The target is a RanBP2-type domain-containing protein from Oleiagrimonas.

Target sequence: MTREPEIYCPACQWHPRGDSRWICARSKGGCGTRWNTFWTGGCCPGCGHHWETTQCLVCKKVSPHVDWYHFPPEEEAQREKAREVTA

Starting nanobody, numbered sequentially along the chain: QVQLVESGGGLVQPGGSLRLSCVDSRSHSTFYFYNWYRQAPGKERELVAALTINGETKYADSVKGRFTISRDNAKNTVYLQMRDLKPEDTAVYYCNLASPFPSSSTPWGQGTQVTVSS

All structures and changes in binding described here are computed predictions, not measurements.

What happens with F to I at position 33 (CDR1) and T to M at position 52 (CDR2) of the nanobody?

Prediction: A much weaker binder is expected than the starting design, which remains the reference. There, F33 lies against target W39, T40, G41 and Y69, and T52 against W39. The variant cannot be placed reliably, so neither substitution can be singled out.

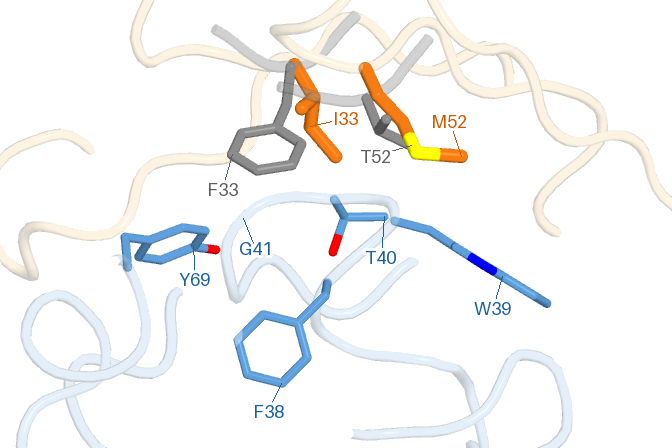
F to I at position 33 and T to M at position 52, overlaid on the earlier pose near target W39 and Y69, with old side chains gray, new ones orange and target residues blue. Throughout, dashed lines are the polar contacts of just the one model drawn; the text counts only contacts that most of the models share.

What if T to M at position 52 comes with T to R at position 30 and F to R at position 31, both in CDR1?

Prediction: This variant is expected to bind more weakly. Neither CDR1 position holds a steady contact in the reference, and the new pose is too uncertain to explain the loss.

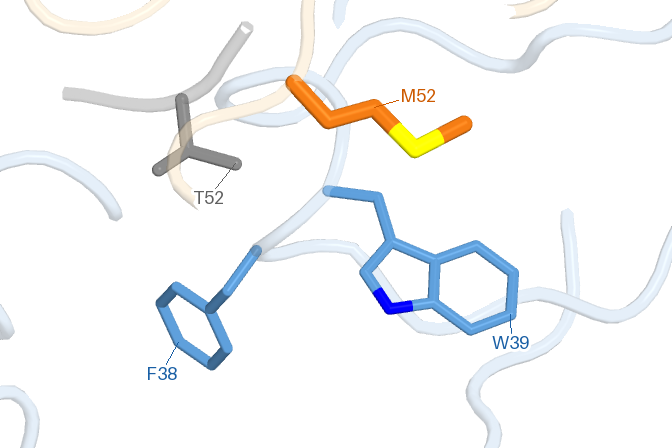
T to M at position 52, beside target F38 and W39.

How do T to I at position 52 and K to G at position 58, both in CDR2, fare?

Prediction: The pair is expected to make a stronger binder and becomes the reference. I52 keeps the contact with target W39, while G58 only grazes it. The pose shifts: binder F31 reaches target P5, I53 reaches I7 and N54 forms a backbone hydrogen bond to E4, though binder F33 leaves Y69 and S103 loses its hydrogen bond to H50. A nonpolar side chain with more room nearby may suit the tryptophan ring.

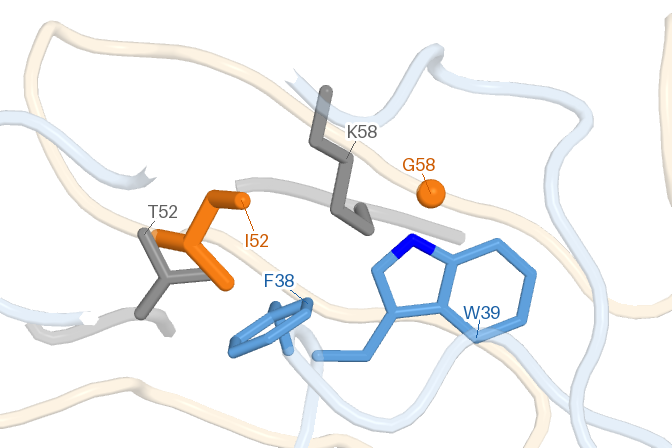
T to I at position 52 and K to G at position 58, with target F38 and W39.

What about F to Y at position 33 with P to Q at position 100, in CDR3?

Prediction: Weaker binding is expected. Y33 gains a hydrogen bond to target Y69 but leaves T40, and Q100 touches G41 and Y69 as the proline does. The recently gained contacts with target E4, P5 and I7 disappear, perhaps outweighing the new bond.

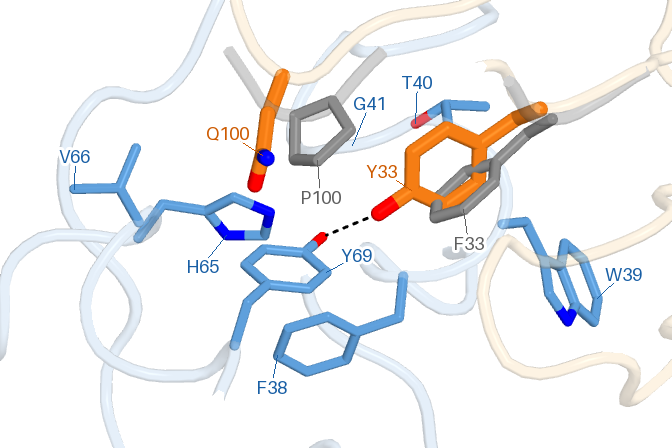
F to Y at position 33 and P to Q at position 100, near target W39, G41 and Y69.

And F to L at position 33 with P to R at position 100?

Prediction: The variant is expected to be a much weaker binder. No dependable pose emerges. Both original residues cover target G41, an uncharged spot that may suit neither a smaller side chain nor a charged one.

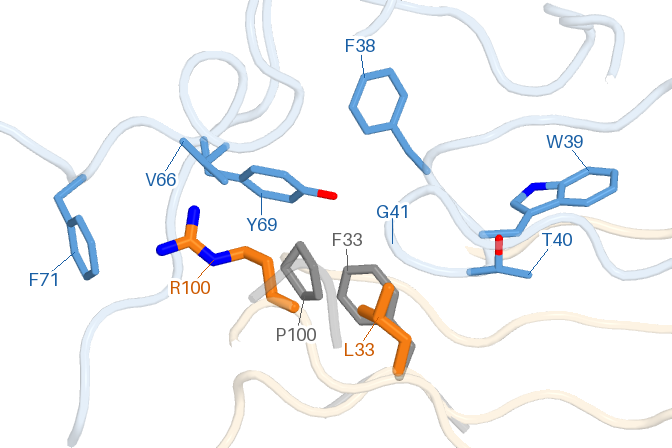
F to L at position 33 and P to R at position 100, around target G41 and Y69.

What follows from I to W at position 52 and T to I at position 57, in CDR2?

Prediction: Binding is expected to be far weaker. Binder T57 has no steady contact, whereas I52 rests on target W39. Tryptophan may be too bulky there, but the uncertain pose leaves this open.

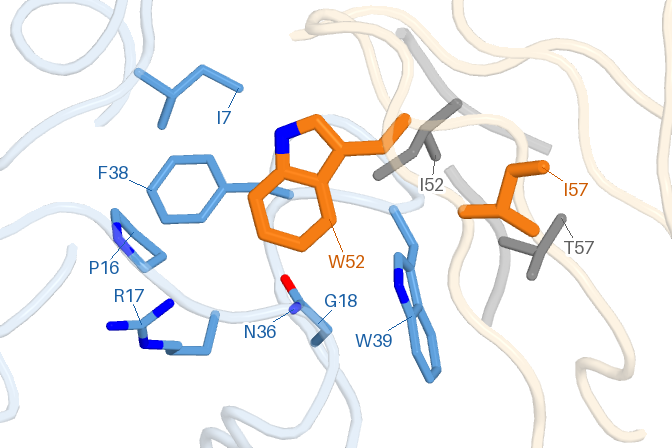
I to W at position 52 and T to I at position 57, near target I7, F38 and W39.

What is the effect of N to R at position 35 (CDR1) with Y to I at position 59 (CDR2)?

Prediction: A weaker binder is expected. Binder N35 hydrogen-bonds to the backbone of target W39; the longer R35 bonds to that of T40 instead. Binder F33 trades W39 for Y69, and position 59 stays marginal. The short amide may fit this backbone better.

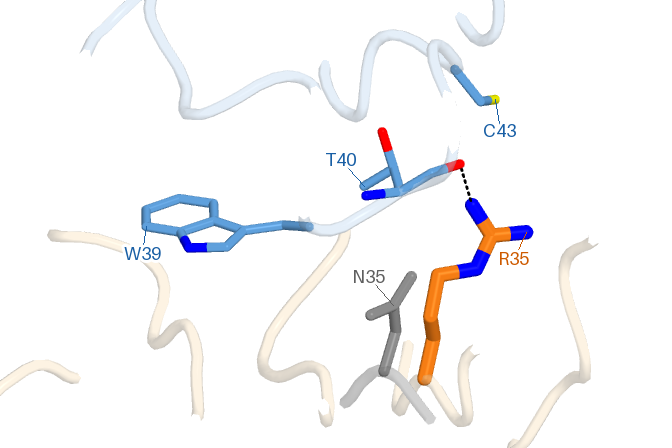
N to R at position 35, with target W39, T40 and C43.

How does F to G at position 31 with G to A at position 58 compare?

Prediction: This one is expected to bind less strongly. A58 gains contact with target W39, but G31 has no side chain to reach P5. The pose shifts, and binder D61 loses its salt bridge to target R21.

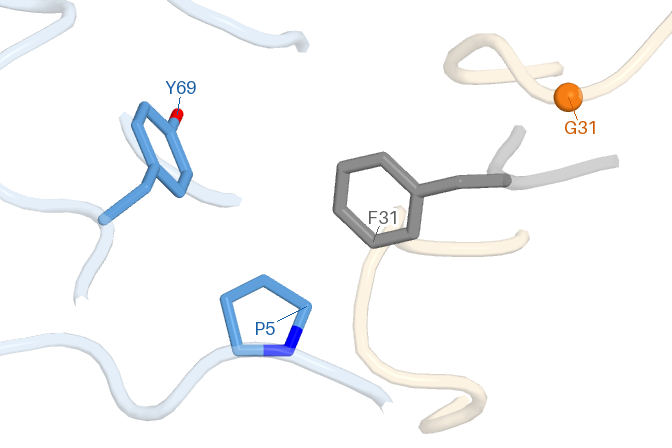
F to G at position 31, beside target P5 and Y69.

What about F to W at position 31 and P to G at position 100?

Prediction: The expectation is a much weaker binder. Its placement is unresolved. Glycine removes the ring that meets target G41 and Y69 and may loosen CDR3, while tryptophan may crowd target P5.

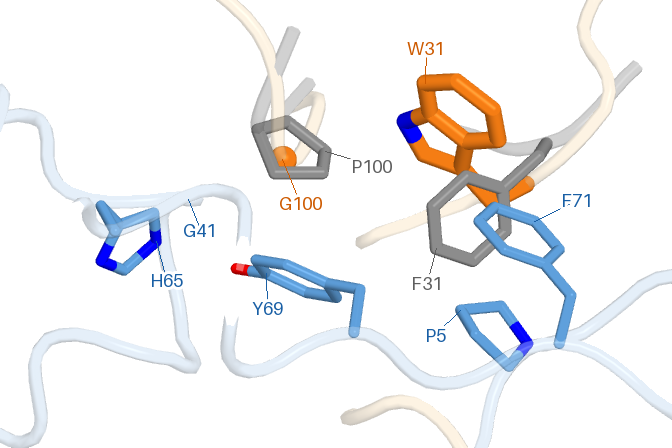
F to W at position 31 and P to G at position 100, near target P5, G41 and Y69.

What do A to L at position 50 and N to L at position 54, both in CDR2, do?

Prediction: They are expected to weaken binding greatly. In the reference, A50 sits against target W39 and N54 makes a backbone hydrogen bond to E4. Leucine may overfill the space beside W39, though no trustworthy pose confirms this.

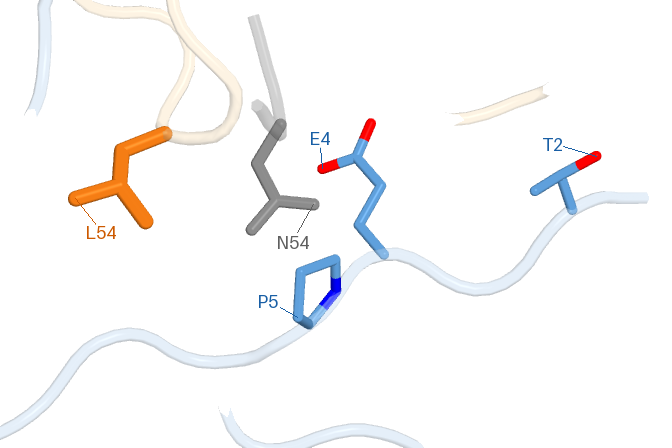
N to L at position 54, with target T2, E4 and P5.

And F to R at position 33 with I to V at position 53, in CDR2?

Prediction: The variant is expected to be a weaker binder. Its contacts cannot be read reliably. Arginine brings charge to the uncharged target stretch from W39 to G41, and valine shortens a side chain touching target E4, P5 and I7.

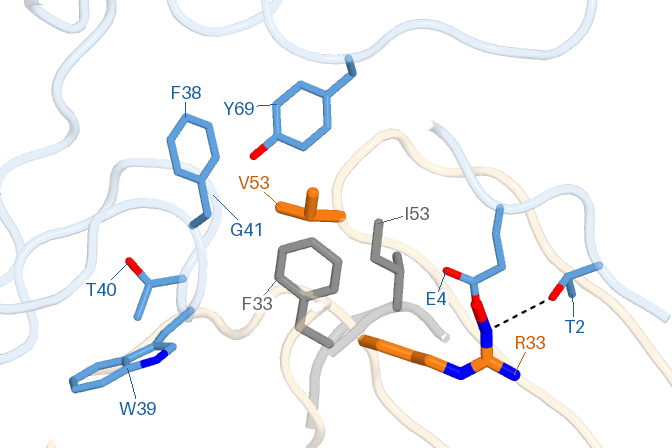
F to R at position 33 and I to V at position 53, near target E4, W39 and Y69.

What if F to L at position 33 accompanies A to P at position 50?

Prediction: Binding is expected to weaken. P50 still meets target W39, but L33 retains only T40. In the shifted pose, binder I53 moves from target P5 to F38 and W39, I52 leaves W39, and framework Y37 leaves P45. The flat F33 ring may help hold the orientation.

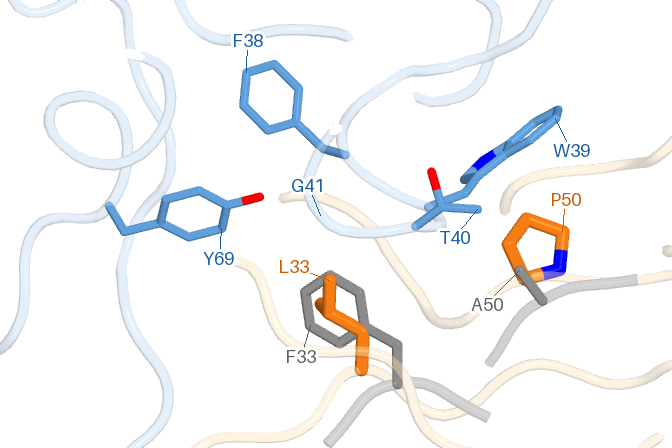
F to L at position 33 and A to P at position 50, around target W39 and T40.

How do P to I at position 100 and S to P at position 103, both in CDR3, fare?

Prediction: A stronger binder is expected, and it becomes the reference. I100 keeps target G41 and Y69, and P103 brushes H50. Binder F33 regains target Y69 and I52 adds F38, although the F31, N54 and D61 contacts with target P5, E4 and R21 lapse. Better nonpolar packing or a stiffer loop could account for the gain.

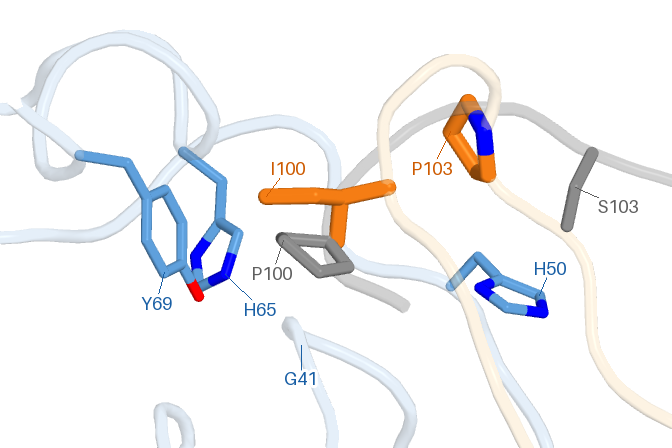
P to I at position 100 and S to P at position 103, with target G41, H50 and Y69.

What comes of T to R at position 30 with I to V at position 53?

Prediction: The variant is expected to be about as strong a binder as the reference, which stays. R30 finds no steady partner, and V53 touches target P5 just as isoleucine does.

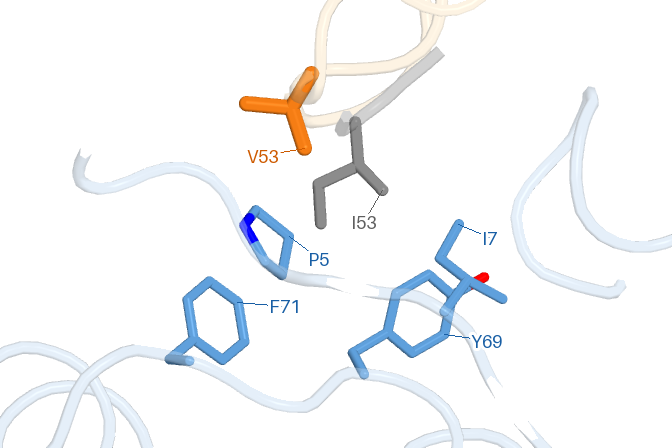
I to V at position 53, near target P5, I7 and Y69.

What about F to M at position 33 and A to S at position 50?

Prediction: This pair is expected to give a weaker binder. M33 touches target W39, T40 and G41 but loses F38 and Y69, while S50 puts a polar group against W39. Binder N35 also loses its hydrogen bond to the W39 backbone. Flexible methionine may be a poor replacement for a ring among these aromatics.

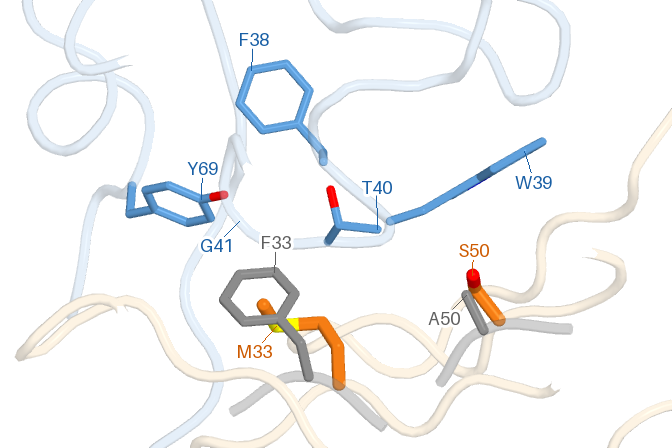
F to M at position 33 and A to S at position 50, among target F38, W39 and Y69.

What happens with T to R at position 30, F to R at position 31 and I to M at position 52?

Prediction: The variant is expected to be a stronger binder and takes over as the reference. R30 forms a salt bridge with target E75, R31 grazes T2, and M52 keeps F38 and W39. Binder D61 recovers its bridge to target R21. Charge pairing may help, but context matters: these same residues are predicted to weaken the starting design, which lacks G58, I100 and P103.

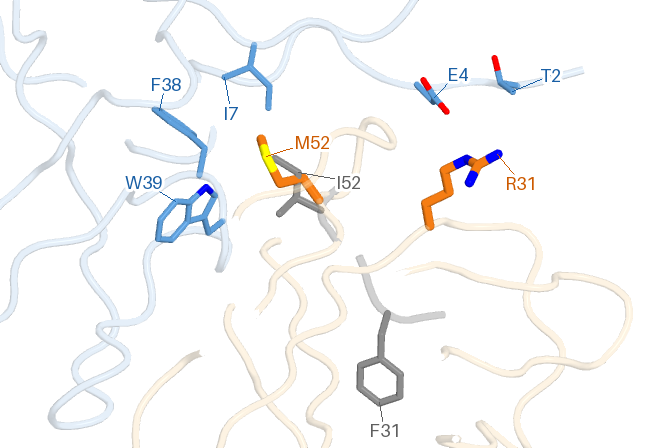
I to M at position 52 and F to R at position 31, near target T2, F38 and W39.

How does I to V at position 53 fare with A to P at position 98 and T to A at position 106, both in CDR3?

Prediction: Much weaker binding is expected. V53 keeps target P5 and trades Y69 for E4, P98 presses closer to T40, and position 106 has no steady contact either way. These contacts hardly explain the drop. Since V53 is tolerated earlier, proline distorting the base of CDR3 is one possibility.

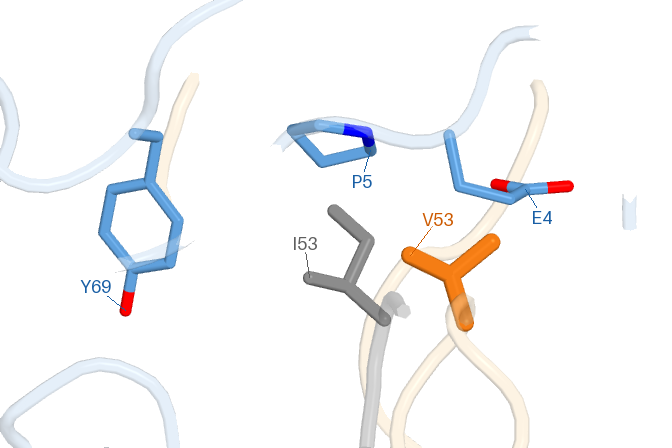
I to V at position 53, with target E4, P5 and Y69.

What about M to Y at position 52, G to F at position 58 and I to M at position 100?

Prediction: The result is expected to be a far weaker binder. Y52 leaves target F38 and W39 for I7 and Y69, F58 settles against W39, and M100 adds V66. Binder L47, I53 and D61 lose target P45, Y69 and R21, respectively. The added rings may crowd the area around W39.

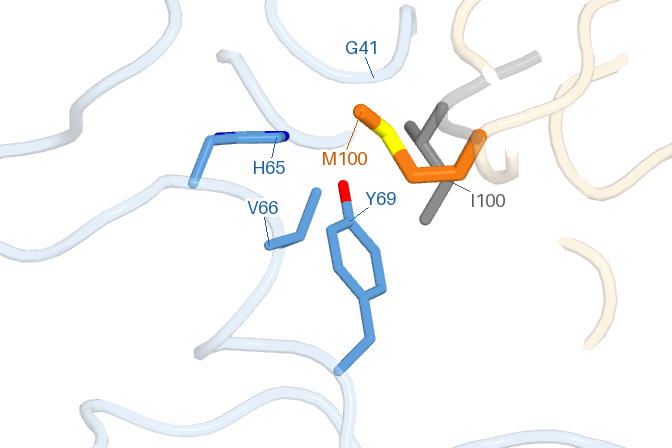
I to M at position 100, near target G41, V66 and Y69.

Which design is best overall?

Prediction: The reference carrying R30, R31, M52, G58, I100 and P103 is expected to be a much stronger binder than the start, with a confidently modelled interface.

Its sequence: QVQLVESGGGLVQPGGSLRLSCVDSRSHSRRYFYNWYRQAPGKERELVAALMINGETGYADSVKGRFTISRDNAKNTVYLQMRDLKPEDTAVYYCNLASIFPPSSTPWGQGTQVTVSS

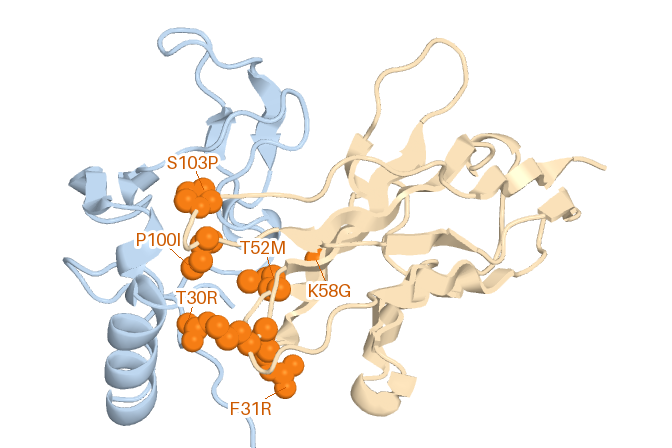
The final complex, with the target pale blue, the binder pale orange and side chains that differ from the start as orange spheres.

What does this target want from a binder?

The predictions favor close, largely nonpolar packing on target F38 to G41 and Y69. On the binder, that means an F ring at 33, a small A at 50, I or M at 52, and an aliphatic residue at 53 and 100, with G at 58 leaving room beside target W39. Binder N35 supplies a short hydrogen-bonding side chain for the W39 backbone, and framework Y37 and L47 cover target P45. Around this core, binder R30 and D61 pair with target E75 and R21, and P103 rests on H50.

The predictions disfavor variants that replace F33, put large aromatics at 52, enlarge 35 or 50, place proline at 98, or put G, Q or R at 100. Every substitution is tried in combination, so these preferences for single positions remain inferences.